Changing a nanobody against a MerR family transcriptional regulator

This site on a MerR family transcriptional regulator mixes nonpolar helical surface with acidic and basic side chains. A binder has to cover the greasy parts without burying charges that lack a partner. The binder here is a 124-residue nanobody. All structures and shifts in binding below are computed, and none is measured.

Target sequence: MTAATYSIRDLADAFDVSLRTLRFYEGRGLIAPQRRGNRRIYSSADRERLQRILQLARFDFSLSEIARLLLLDPASQTMQSALLTRLRELDDDIAARTKARNELRDILARKNLAEVA

Starting nanobody: QVQLVESGGGLVQAGGSLRLSCAASGRAGSILAMGWFRQAPGKEREFVAAIYWDDGDTYYADSVKGRFTISRDNAKNTVYLQMNSLKPEDTAVYYCAAMTILRGITKAKDYRYWGQGTQVTVSS

Backbone model:
Amino acid sequence: MTAATYSIRDLADAFDVSLRTLRFYEGRGLIAPQRRGNRRIYSSADRERLQRILQLARFDFSLSEIARLLLLDPASQTMQSALLTRLRELDDDIAARTKARNELRDILARKNLAEVA
Amino acid sequence: QVQLVESGGGLVQAGGSLRLSCAASGRAGSILAMGWFRQAPGKEREFVAAIYWDDGDTYYADSVKGRFTISRDNAKNTVYLQMNSLKPEDTAVYYCAAMTILRGITKAKDYRYWGQGTQVTVSS
């Protein structure tokens, strides 16, 4: 059974990214396609790896953090600890923004009551 | 979770210059590219310029090439837009944008985080 392979255009289209984006990740060592002449050949594993890179980027991990995390077993305690730390940072940010919004809401309520009198 | 704050907008006569700044905070280390968009009254938001964060490679809309320069200061997580030879048609609200997922560079949908905008007005 022949393993699936993809061109750079196949991956760019599949993930809605530019060709430059794929060359950028290769230059940073995040993906490493085989070369056939001047063509890049991506495996199914490369495609899966790109999906993982994009997923971690959605959580705002830096490229250096993503590179480190890709070396880990997804089920490892180290991976789970990194994700929990990021989650905690998000929760703290949400709490701070909620406090600021509530203060603004109170200011507007007081001004509105003063005008209605 | 990246916050962007623009500054440097204002009123300027045609032919003049203005420099916009945009400082990123929060998880700014996740930024892969930053750019500027603008929106004039009654028009759709349009791409102006962008810069890739790793190598500083730049990209400009045709309407601003040769007049505008985008640059970056990685240490300050700040991008700049130097606008020279300003024309009345450059009048718009200018928005800073950042992406943390590297897809394309010139479309608004590529950018996840946006500033609140700064007004640039060019009088004749």

Numbering runs sequentially along each chain, not by an antibody scheme. At the start, binder CDR1 lies by target D60, CDR2 meets target R20 and F24, and CDR3 spans from target D16 to D60. Every change is in the binder, and each variant is built on and compared with the reference, the best design so far.

The variant with D to E at position 55 and L to H at position 102 is predicted to bind more tightly than the start. Binder H102 keeps leucine's contacts, adds a hydrogen bond to target T21 and packs against target R20 and Y25. This may outweigh the salt bridges to target R20 lost from binder positions 55 and 57. Both changes enter the reference.

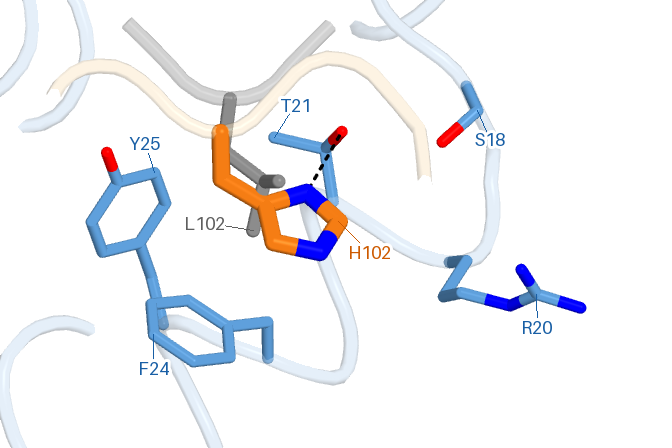
L to H at position 102, old side chain gray and new orange, with target R20, T21, F24 and Y25 in blue. The close-ups each come from a single predicted structure, whose polar contacts are dashed; only those that persist from model to model count as bonds in the text.

G to D at position 29, H to L at position 102 and G to R at position 104 greatly weaken predicted binding. No reliable pose emerges, so contacts cannot explain why. Replacing two glycines may restrict the loops.

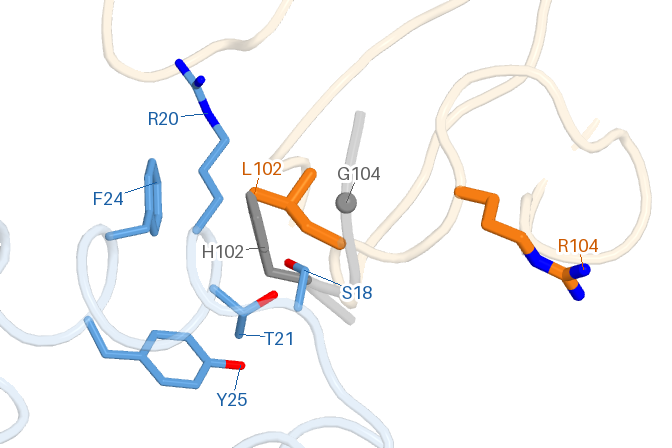
H to L at position 102 and G to R at position 104, near target S18 and T21.

Given D to Y at position 54, T to N at position 100 and H to L at position 102, predicted binding rises. Binder position 54 trades a salt bridge with target R28 for packing against target F24 and L63, a surface suited to an aromatic ring. Binder N100 keeps the hydrogen bond to target D60 and adds one to the backbone of target A57, while binder L102 gives up histidine's extra contacts. All three changes carry forward, with the credit undivided.

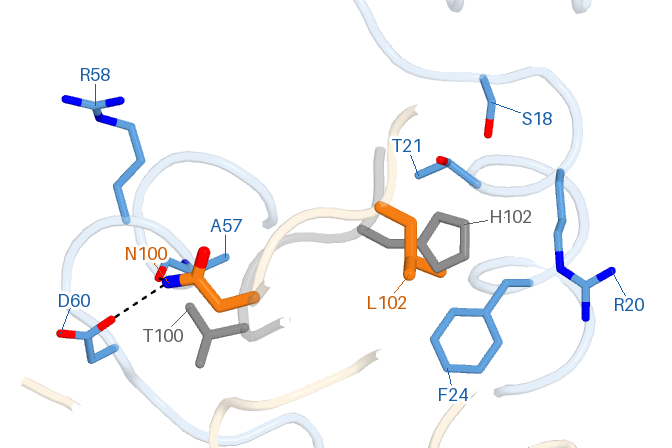
H to L at position 102 and T to N at position 100, near target T21, F24, A57 and D60.

With Y to I at position 52 and Y to F at position 54, the modelled grip loosens sharply. The binder's tyrosines rest against target R20, F24 and L63 in the reference. The variant cannot be placed with confidence, leaving the cause open.

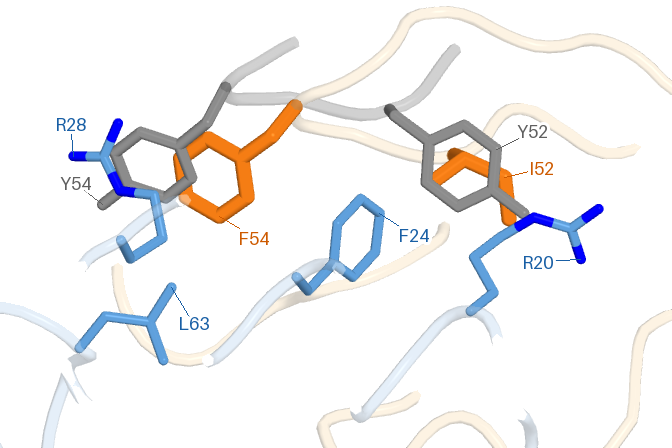
Y to I at position 52 and Y to F at position 54, near target R20, F24 and L63.

The variant with Y to R at position 54 and L to F at position 102 is predicted to bind far less tightly. It has no dependable pose. Both original side chains touch target F24, where added charge or bulk may fit poorly.

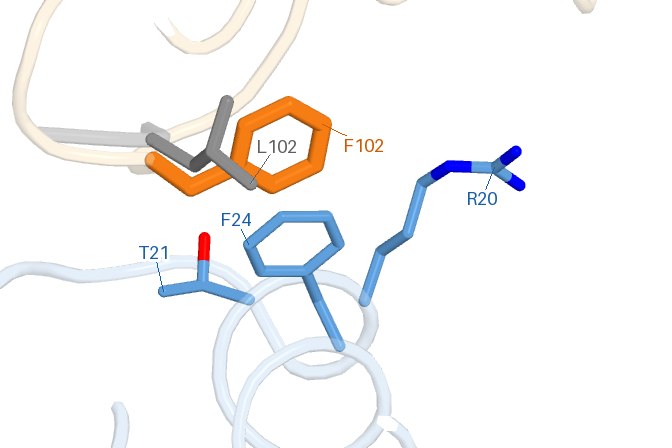
L to F at position 102, near target R20, T21 and F24.

G to L at position 29 and Y to Q at position 54 weaken computed binding. Binder L29 only grazes target S62. Binder Q54 still meets target F24 but no longer L63, which binder L32 picks up. Glutamine probably covers this nonpolar patch less well.

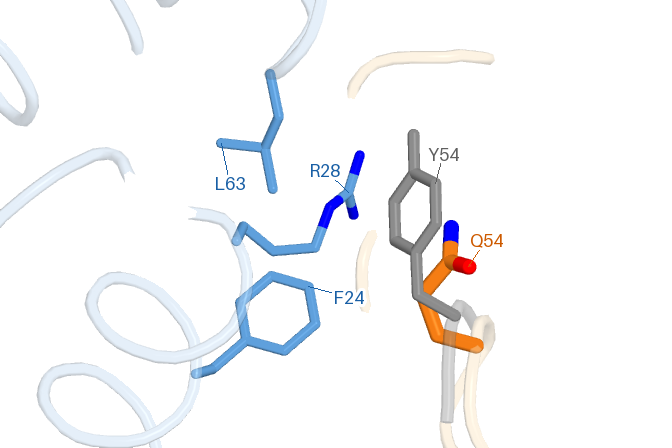
Y to Q at position 54, near target F24, R28 and L63.

Given R to K at position 27 and L to V at position 102, predicted binding drops. Binder K27 keeps the salt bridge to target E65 but loses the one to E89 and the hydrogen bond to the target's D60 backbone. Arginine's forked tip can engage more partners than lysine's single amine. The shorter binder V102 makes backbone hydrogen bonds but stops packing against target T21 and F24. Either loss could matter.

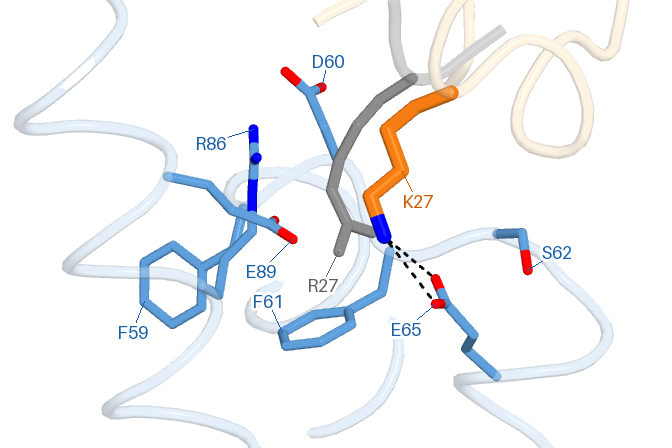
R to K at position 27, near target D60, E65 and E89.

With Y to R at position 52 and N to T at position 100, the predicted grip loosens greatly. No credible pose results. Binder R52 might repel target R20, and threonine may forfeit asparagine's bond to target A57.

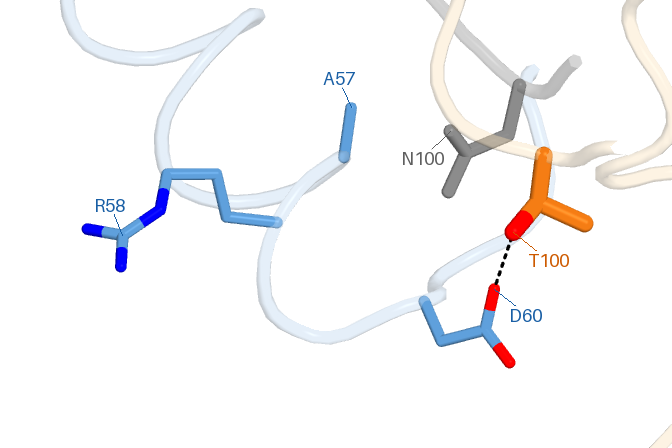
N to T at position 100, near target A57, R58 and D60.

The variant with S to E at position 30 and Y to W at position 54 is expected to bind far less tightly. Binder E30 puts a negative charge beside target D60, a likely repulsion. Binder W54 touches target F24 but not L63, and binder E55 loses its salt bridge to target R20.

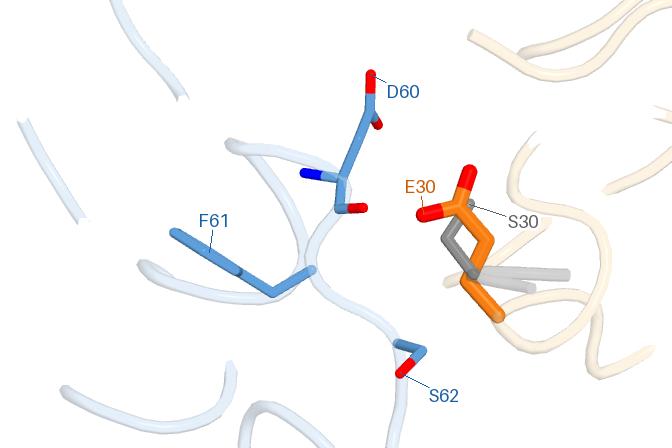
S to E at position 30, near target D60, F61 and S62.

R to Q at position 27, E to W at position 55 and R to H at position 112 severely weaken predicted binding. There is no trustworthy pose to inspect. All three original residues form salt bridges, and removing them together may cost too much.

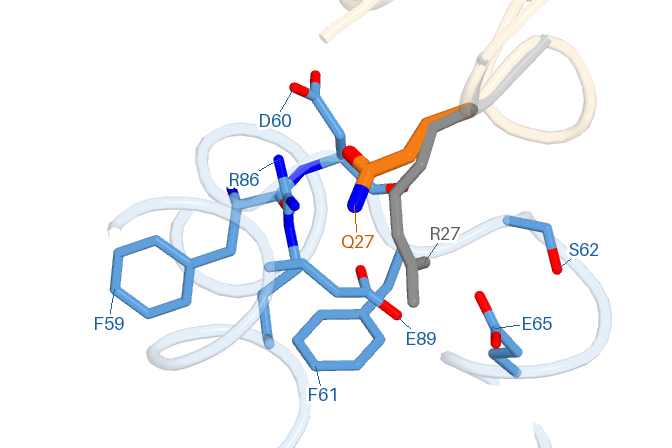
R to Q at position 27, overlaid on the reference pose, near target D60, E65 and E89.

Given G to D at position 29, Y to F at position 54 and E to D at position 55, computed binding drops steeply. Binder D29 gains hydrogen bonds to target S62 and S64, and binder D55 still pairs with target R20. However, binder F54 misses target L63, and binder R27 and S30 lose packing against target R86 and D60, respectively. The new bonds apparently fail to compensate.

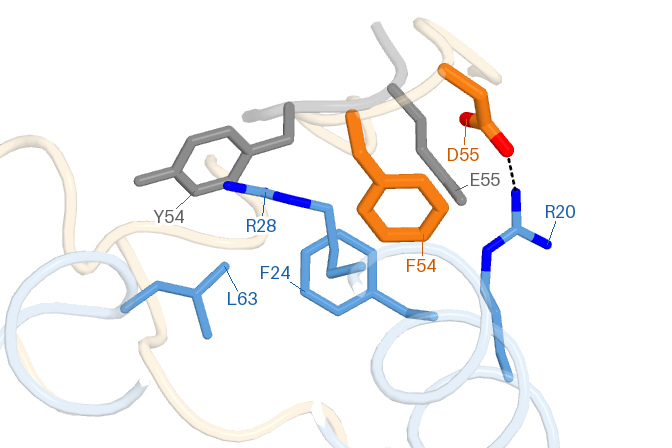
Y to F at position 54 and E to D at position 55, near target R20, F24 and L63.

With E to Y at position 55 and I to M at position 101, the modelled grip becomes much looser. The pose is uncertain. Tyrosine cannot reproduce the salt bridge to target R20, and methionine may fit differently against target A57.

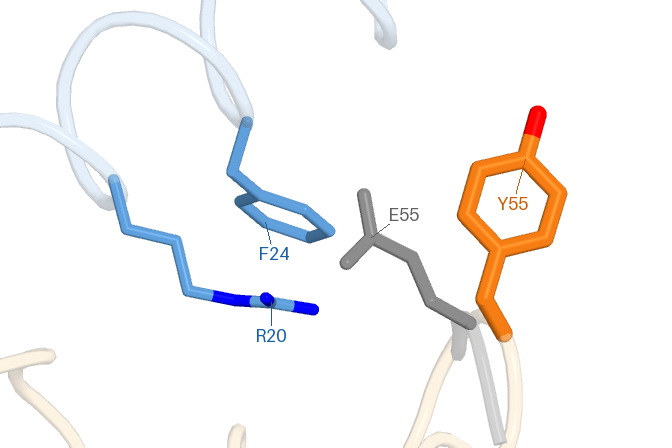
E to Y at position 55, overlaid on the reference pose, near target R20 and F24.

The variant with R to M at position 27 and Y to E at position 59 is predicted to bind less tightly. Uncharged binder M27 retains only the packing against target R86. Binder E59 finds no lasting partner, and binder E55 loses its pairing with target R20. Lost salt bridges are a plausible cause.

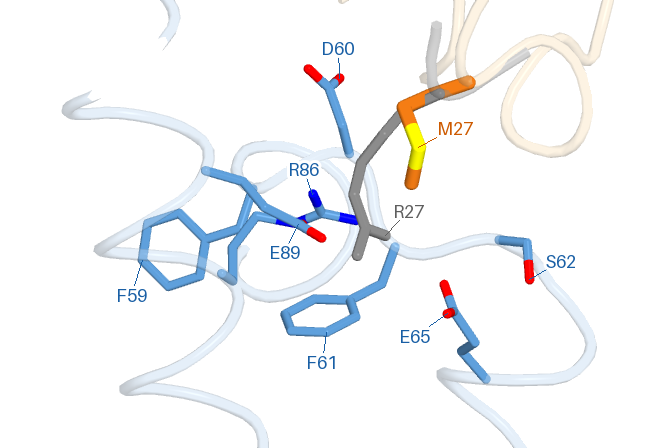
R to M at position 27, near target E65, R86 and E89.

G to K at position 104 and R to A at position 112 strengthen predicted binding. Neither new residue holds a steady target contact, and arginine's bonds to target R58 and D60 disappear. Binder S30 gains a hydrogen bond to target D60, and binder I101 packs against target R58. Neighbouring residues may settle better, but the contacts explain the gain only partly. Both changes join the reference.

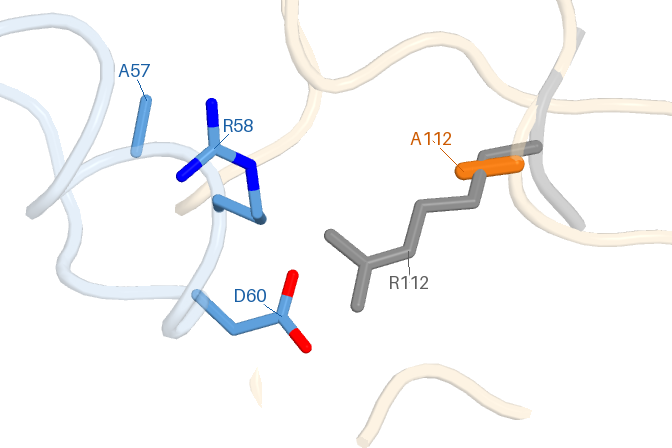
R to A at position 112, near target A57, R58 and D60.

Given R to S at position 27, G to A at position 29 and I to L at position 101, predicted binding falls sharply. Binder S27 hydrogen-bonds to target R86 but cannot form the salt bridges to target E65 and E89, probably a costly exchange. Binder A29 only brushes target S62, binder L101 meets target L54 instead of R58, and binder S30 loses its bond to target D60.

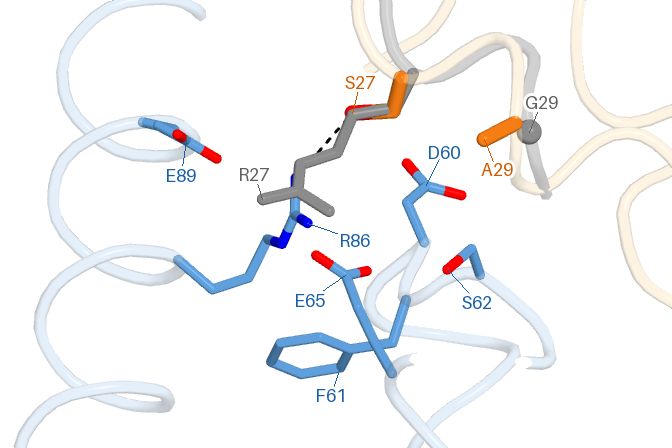
R to S at position 27 and G to A at position 29, near target S62, E65 and E89.

With L to V at position 32 and Y to S at position 113, the computed grip is about unchanged. Binder V32 still touches target F24. Binder S113 loses tyrosine's hydrogen bond and packing with target D60, suggesting these are dispensable here. The reference stays.

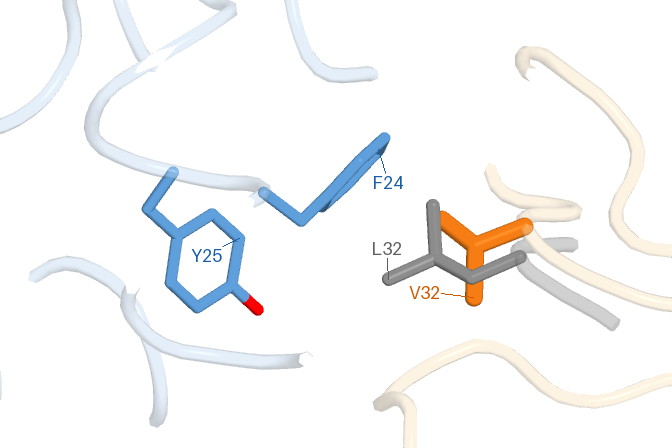
L to V at position 32, near target F24 and Y25.

The variant with R to H at position 27, Y to D at position 54 and D to W at position 57 is predicted to bind far less tightly. No convincing pose is found. Removing two salt-bridging residues while placing an acid by target F24 and L63 may disrupt several patches at once.

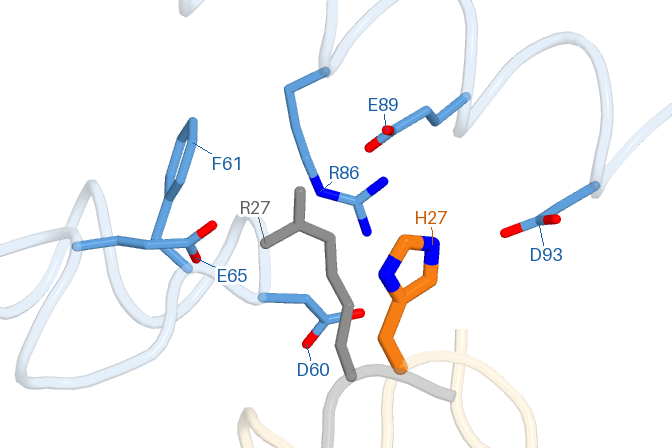
R to H at position 27, near target D60, E65 and E89.

The best design overall differs from the start at binder Y54, E55, N100, K104 and A112. Its predicted binding is far better, and confidence in its modelled interface is moderate.

Final nanobody: QVQLVESGGGLVQAGGSLRLSCAASGRAGSILAMGWFRQAPGKEREFVAAIYWYEGDTYYADSVKGRFTISRDNAKNTVYLQMNSLKPEDTAVYYCAAMNILRKITKAKDYAYWGQGTQVTVSS

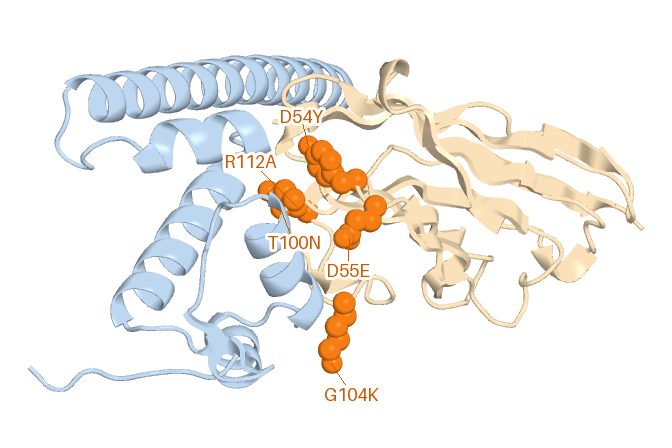
The final complex, target pale blue and binder pale orange, with side chains that differ from the start as orange spheres.

The predictions favor matched charges around nonpolar contacts, though every variant combines changes, so each preference is an inference. Binder position 27 does best as arginine, reaching target E65, E89 and the D60 backbone. Binder Y54 spans target F24 and L63, while binder L102 covers target T21 and F24, where histidine is also tolerated. Target R20 suits binder Y52 together with acids at binder positions 55 and 57. Target D60 suits neutral hydrogen-bond donors, binder S30 and N100, with binder I101 packing against target R58 nearby. Binder R112 and Y113 appear expendable. The predictions argue against replacing binder R27, Y52 or Y54, placing an acid beside target D60, or exchanging the acids facing target R20 for bulky aromatics.